# A nanobody against an SMP-30/Gluconolactonase/LRE-like domain

A phenylalanine sat at the heart of this site, on a strand leading into a short loop, with nanobody side chains gathered around it. It belonged to the target, a bacterial SMP-30/Gluconolactonase/LRE-like region domain-containing protein. Every structure and every verdict on binding here came from computation, and none from measurement.

Target sequence: MEFLLVSSANSDEVLRYDATTGFFLDVFASGGGLDNPFGLTFGPDGNLYVSSSLTDQVLRYDGTTGFWRCTFWG

Starting nanobody: EVQLVESGGGLVQAGGSLRLSCAASGFTHDIDSTYWYRQAPGKEREWVAAIDNGGDTNYADSVKGRFTISRDNSKNTVYLQMNSLKPEDTAVYYCNVIVRLAVFLILEYWGQGTQVTVSS

The two are predicted to dock like this:
């Protein structure tokens, strides 16, 4: 299976799409104070890290469930 | 066409070893990182091990010292060597490959999984 993960600054979410069809699937990650997300990466622990540009923070979300785990200040 | 093919699963007695393979083909972009996950019946999928494009590795606490992730770039294949297997390691093991297209945009690929069963 192939997924596209993209940060959505307008909705303050990480969105997941089917990479083959382009159809929207779900909101992979949100919450925890995420504001104007931009950069995203999977870290060495398998979790998703997302920069929150307007708060100067990095948020950590569970790499499987997308639940917010922790916030790091800039 | 992009393909991820896991292999090497099977039935093994506790204390035994298995080596899983994740063979990648058809990728038009460099692979950023590769992960192994596992899912036991009735449980959530859990992260097991990671290797990045620089060769740096990381492991879940439950497998440290027993499992080793490695890569053979000539074959585009990532391995999971599993030693000292326990019944608790019984699960379907999944290969997960990440391609970064941009700072804000990731492609995520999953294999179909390979069953590992550890009997006592």

Residues are numbered sequentially along each chain, without an antibody numbering scheme. That phenylalanine, target F42, was touched by binder Y35 in CDR1 and by I98 and I106 in CDR3. Much of CDR3 lay alongside the target's first strand, with backbone hydrogen bonds from binder F104, I106, E108 and the adjoining W110 to target S7, L5, F3 and M1, respectively. Binder Y37, W47 and N58 met the target's P44–G46 turn.

All edits were made in the binder. Each mutant was built on, and compared with, the best design so far, called the working design.

## The CDR3 strand

With L105P present, the binder's predicted hold on the target loosened greatly. This CDR3 leucine had rested against target L4 and V6, and the mutant had no reliable bound structure. Proline lacks an amide hydrogen and restricts the backbone, so it probably disturbed the strand pairing on either side.

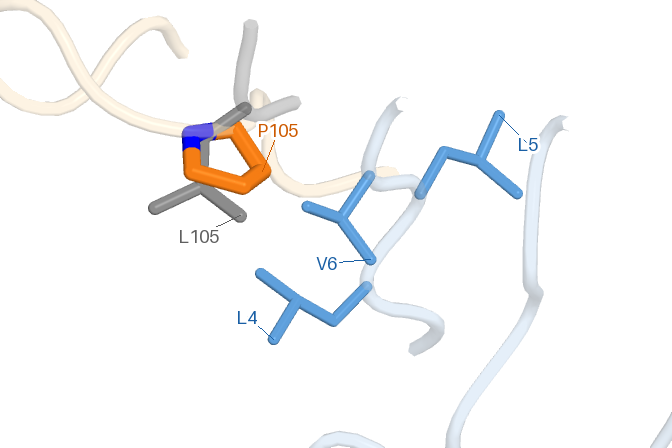
L105P overlaid on the earlier pose near target L4, L5 and V6, with the old side chain gray, the new one orange and target residues blue. Here and below, any dashes link polar atoms that lie close in one sampled model; the text follows the consensus of the predictions, so the two can differ.

What Y35F, F104L and I106E did together was sharply reduce predicted binding. Binder Y35 had hydrogen-bonded to the backbone of target F42 and G43, F104 had leaned on target F38, and I106 had lain against target L40, T41 and F42. No convincing pose remained. Removing the hydroxyl, shrinking the aromatic side chain or putting a charge in a greasy spot could each have been responsible.

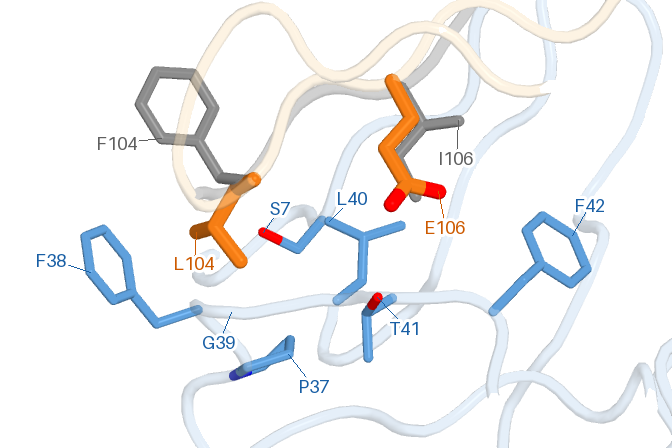
I106E and F104L overlaid on the earlier pose, with target S7, F38, L40, T41 and F42.

Applied to the working design, E108Y was about neutral for predicted binding. The CDR3 tyrosine kept the backbone bond to target F3, added packing against F3 and L5, and hydrogen-bonded to target R16. An aromatic ring looked well suited to that surface, yet the extra contacts brought no clear benefit, and the edit was set aside.

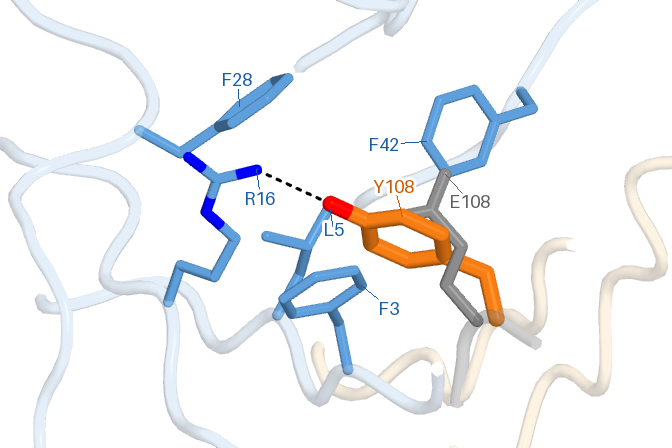
E108Y among target F3, L5, R16, F28 and F42.

Together, F104P, L105G and Y109R pushed predicted binding far downward. These CDR3 positions had touched target F38, L4 and V6, and E2, respectively, and the mutant could not be placed with confidence. Proline next to flexible glycine is a poor recipe for a strand, and both removed hydrophobic bulk. The arginine's own effect could not be separated.

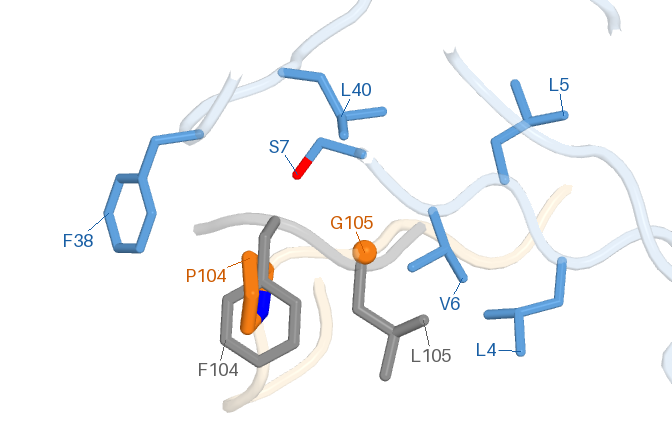
F104P and L105G near target L4, V6, S7 and F38.

After I106V and L107G, the predicted affinity was much lower. Valine shortened the side chain that had reached target L40, T41 and F42, while glycine removed the one covering target L4. No trustworthy complex emerged, perhaps because the strand lost both packing and stiffness. The starting nanobody remained the working design.

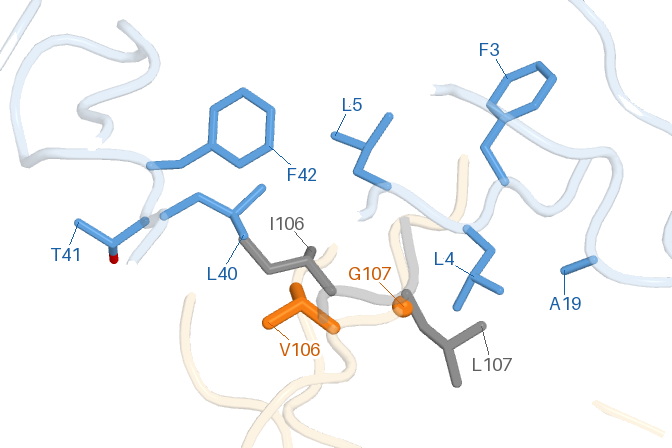
I106V and L107G overlaid on the earlier pose, with target L4, L5, L40, T41 and F42.

## Beside the target's N terminus

For L107F, the predicted consequence was a loss of binding. Phenylalanine lay against target L4 just as leucine had, and binder V103 picked up a contact with target G39. Those contacts did not explain the decline, although the rigid ring may have fitted less comfortably.

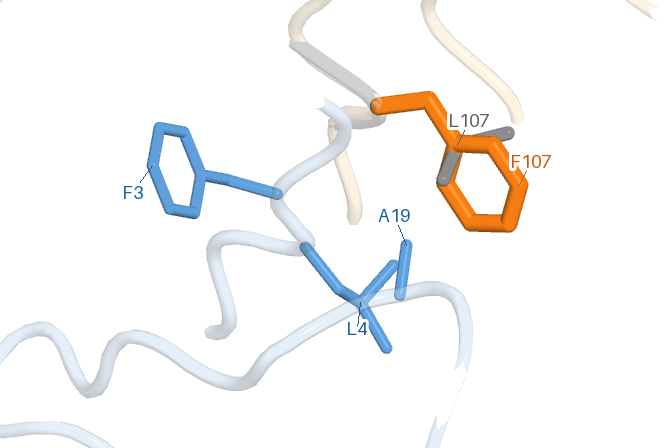
L107F beside target F3, L4 and A19.

Provided Y109T was present, the modelled hold on the target tightened. Both the old and new residues at this end of CDR3 touched target E2, so the reason was not evident from the contacts. Threonine is small, polar and comfortable in strands, which may have suited a place beside a charged residue. This mutant became the working design.

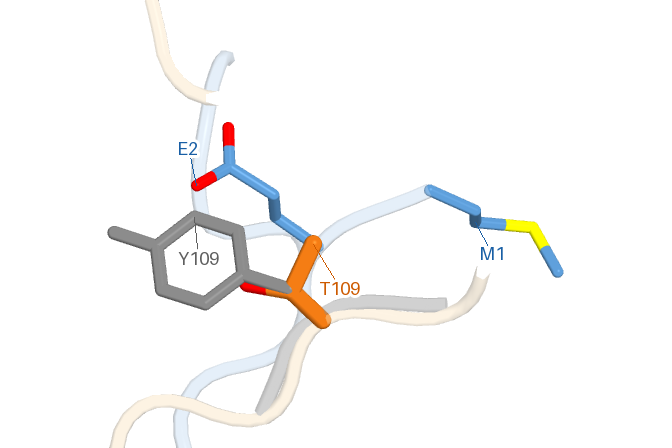
Y109T beside target M1 and E2.

## The P44 turn and the neighboring strands

What A50F and L105V did was leave predicted binding about where it was. In CDR2, alanine had only grazed target P44, whereas phenylalanine packed against it, and binder N58 gained a hydrogen bond to the P44 backbone. Meanwhile, valine at 105 kept target V6 but no longer reached L4. A gain and a loss may have cancelled, or both may have been negligible. Neither edit was kept.

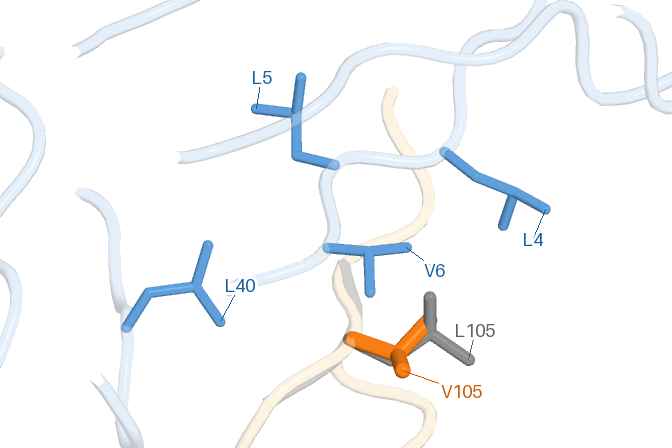
L105V with target L4, L5, V6 and L40.

Applied to the working design, A50F, I98K and E108Y favored predicted binding. Binder F50 again covered target P44, and Y108 again engaged target F3, L5 and R16. In CDR3, K98 packed against target F42 as isoleucine had, presumably through the hydrocarbon part of its side chain.

Elsewhere, binder N58 bonded to the P44 backbone, V2 and L107 gained contacts with target E2, and Y35 lost its packing on F42. The other two edits had each appeared in a neutral mutant, which pointed toward lysine or a combined effect without settling the matter. All three were carried forward.

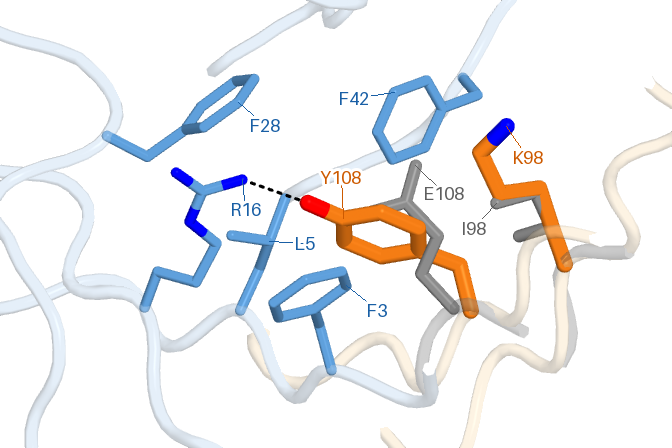
E108Y and I98K with target F3, L5, R16, F28 and F42.

The pair D30P and R100Q pushed predicted binding upward. Position 30, in CDR1, made no steady contact before or after. In CDR3, R100 had by now lost its original hydrogen bond to target T41, retaining the one to the L40 backbone; glutamine made both. Binder Y35 regained its packing on F42, while V2 and T109 lost hydrogen bonds to target E2 and W110 lost its bond to M1.

A shorter, neutral amide may have matched these polar groups better, but proline could also have helped by stiffening CDR1. Both edits joined the working design.

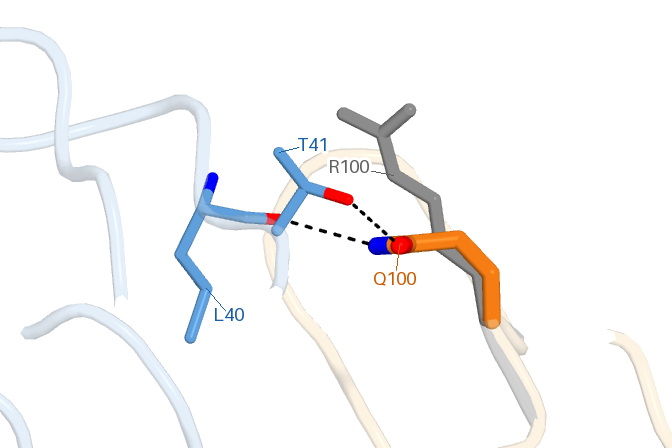
R100Q beside target L40 and T41.

## The flanks at P44 and L4

After N58M, V103T and L107Y, the predicted affinity was about the same. Methionine in CDR2 still touched target P44 but gave up the hydrogen bond to its backbone. Threonine, shaped much like valine, preserved the contacts with target F38 and L40. Y107 kept its packing on target E2 and L4, added a hydrogen bond to E2 and reached A19.

Binder Y35, Y37 and W47 lost packing on target F42, T64 and G46, respectively, which may have offset those additions. The working design was unchanged.

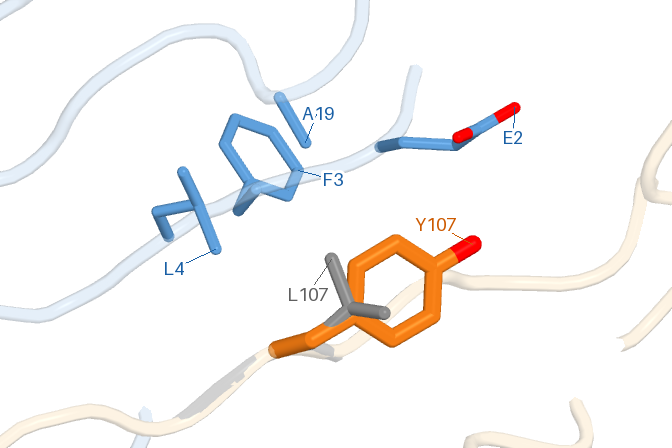
L107Y with target E2, F3, L4 and A19.

For F50Y, N58F and L107D, the computed consequence was a large loss of binding. Binder F50 and N58 had both met target P44, and L107 had covered target E2 and L4; the mutant had no dependable pose. Aspartate placed a negative charge beside a glutamate and a leucine, a plausible mismatch, though crowding by the CDR2 rings could also have contributed.

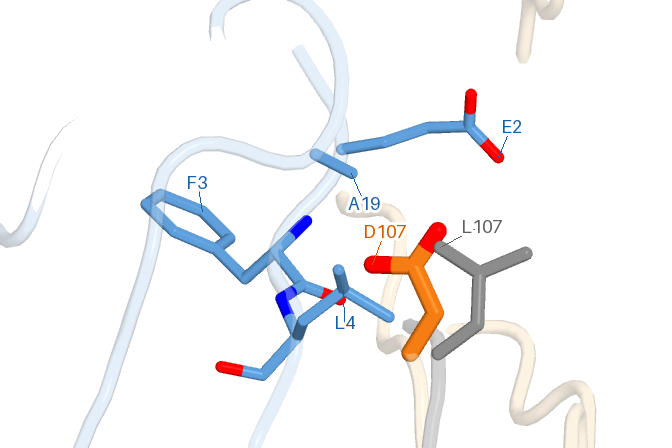
L107D overlaid on the earlier pose, with target E2, F3, L4 and A19.

## Around F42

With N58Y, K98R and I106T present, the modelled hold loosened greatly. Y58 touched target P44 without asparagine's hydrogen bond, and R98 still lay against target F42. T106 kept the backbone bond to target L5 and packed on L5, L40 and F42, but no longer on T41.

Binder Y35 shifted toward target G43 and P44, losing both its packing and its hydrogen bond at F42. Binder W47 gained a bond to the P44 backbone, and Y37 lost touch with target T64. A polar threonine among hydrophobic neighbors may have unsettled this region, but the edits were not tested separately.

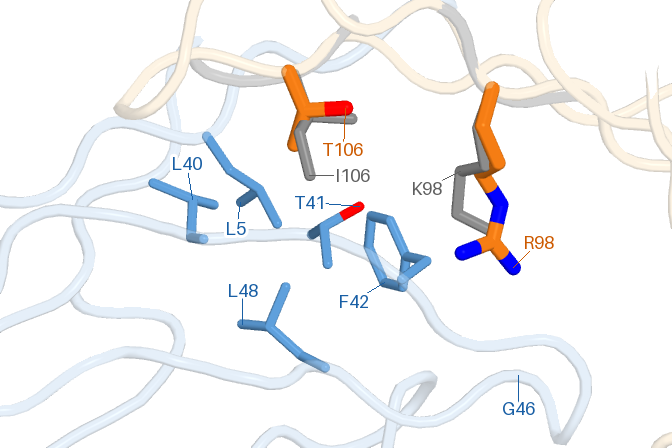
I106T and K98R with target L5, L40, T41, F42 and L48.

What Y35E, F104W and Y108P did was severely reduce predicted binding, leaving no credible pose. Glutamate replaced the ring beside target F42, and tryptophan demanded more room at target F38. Proline removed the ring that met target F3, L5 and R16, along with the amide hydrogen available for strand pairing. Any of these could have been costly.

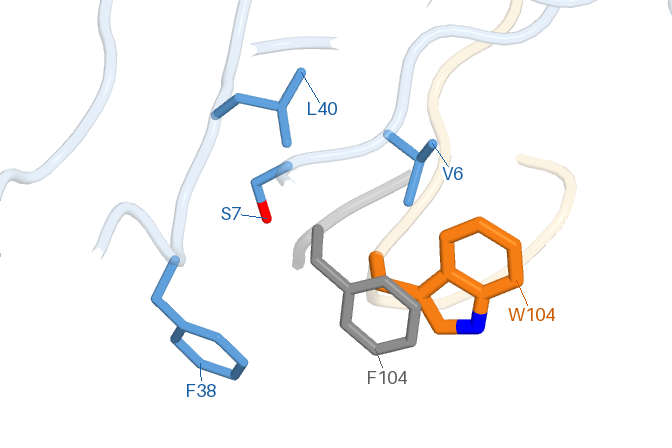
F104W overlaid on the earlier pose, with target V6, S7, F38 and L40.

Applied to the working design, F27R, Y35N and I106D strongly disfavored predicted binding. Binder F27, in CDR1, had no lasting target contact, but Y35 and I106 had both packed against target F42. The complex could no longer be modelled reliably. Short polar or charged replacements probably left that phenylalanine poorly covered, although an effect of R27 on the binder's fold remained possible.

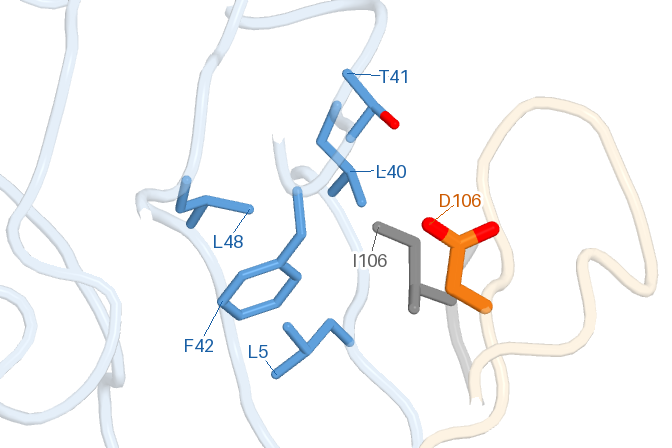
I106D with target L5, L40, T41, F42 and L48.

On its own, K98I pushed predicted binding downward. The restored isoleucine packed against target F42 just as lysine had, while binder W110 regained its backbone bond to target M1 and W47 lost its packing on target P44. This reversal isolated a preference for lysine in this background, though the contacts gave no clear reason. Its flexible, unbranched chain may have fitted better. Lysine stayed.

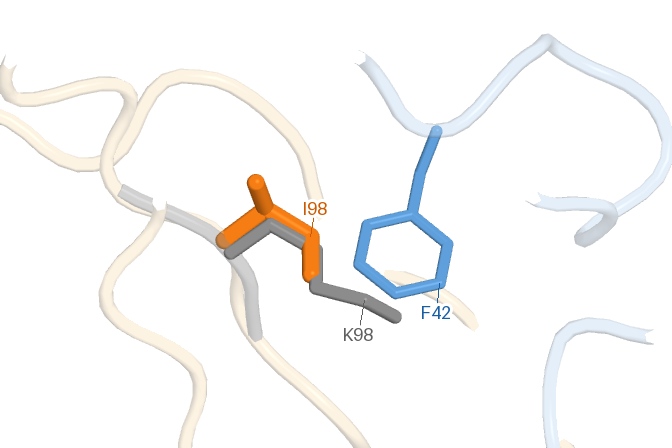
K98I beside target F42.

After N58Y, K98V and Y108M, the predicted affinity was lower. Y58 again lacked the hydrogen bond to target P44, and V98 still touched F42. M108 kept the backbone bond to target F3 and reached F42, but surrendered tyrosine's side-chain contacts with F3, L5 and R16.

Binder W47 and W110 gained bonds to the backbone of target P44 and M1, respectively, while T109 lost its packing on E2. The decline fitted the preference for lysine at 98, but all three edits could have contributed, and none was kept.

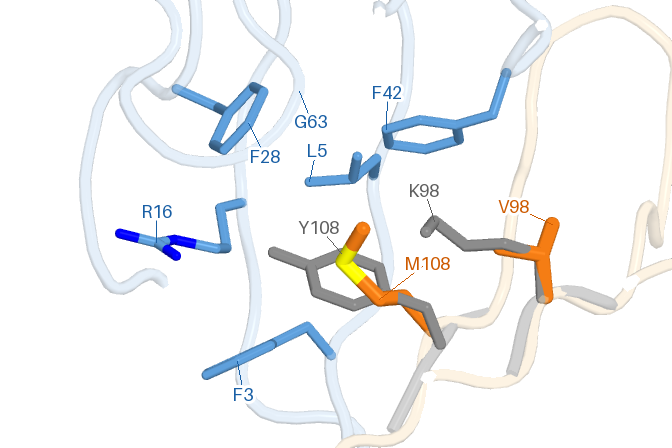
Y108M and K98V with target F3, L5, R16, F28 and F42.

## What the target wanted from a binder

The best design overall carried D30P, A50F, I98K, R100Q, E108Y and Y109T. Its predicted binding was far better than that of the starting nanobody, and its interface was modelled with confidence.

Final nanobody: EVQLVESGGGLVQAGGSLRLSCAASGFTHPIDSTYWYRQAPGKEREWVAFIDNGGDTNYADSVKGRFTISRDNSKNTVYLQMNSLKPEDTAVYYCNVKVQLAVFLILYTWGQGTQVTVSS

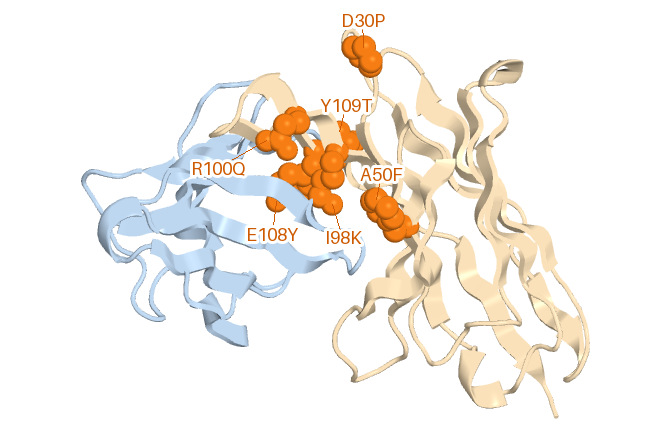
The whole final complex, with the target pale blue, the binder pale orange and side chains that differ from the start as orange spheres.

The predictions favored a CDR3 that paired with target F3–S7 as a strand and presented hydrophobic side chains: F104 toward target F38, L105 toward L4 and V6, I106 toward L40 and F42, and L107 toward L4. Binder Y35 added a ring against F42 and hydrogen bonds to the nearby backbone. Every mutant that changed Y35, F104 or I106 fared far worse, though always with other edits present.

Around that core, the predictions favored lysine over isoleucine at 98 and threonine over tyrosine at 109, each supported by a single edit. Glutamine at 100 for target L40 and T41, phenylalanine at 50 for P44, tyrosine at 108 for F3, L5 and R16, and proline at 30 helped only as parts of combinations. Binder Y37, W47 and N58 held the P44–G46 turn in the final model.

The predictions argued against proline at 105 and phenylalanine at 107. Grouped edits also cautioned against proline or glycine elsewhere in the paired strand, acidic residues at 35, 106 or 107, and aromatic replacements for N58. Extra contacts alone did not reliably improve predicted binding.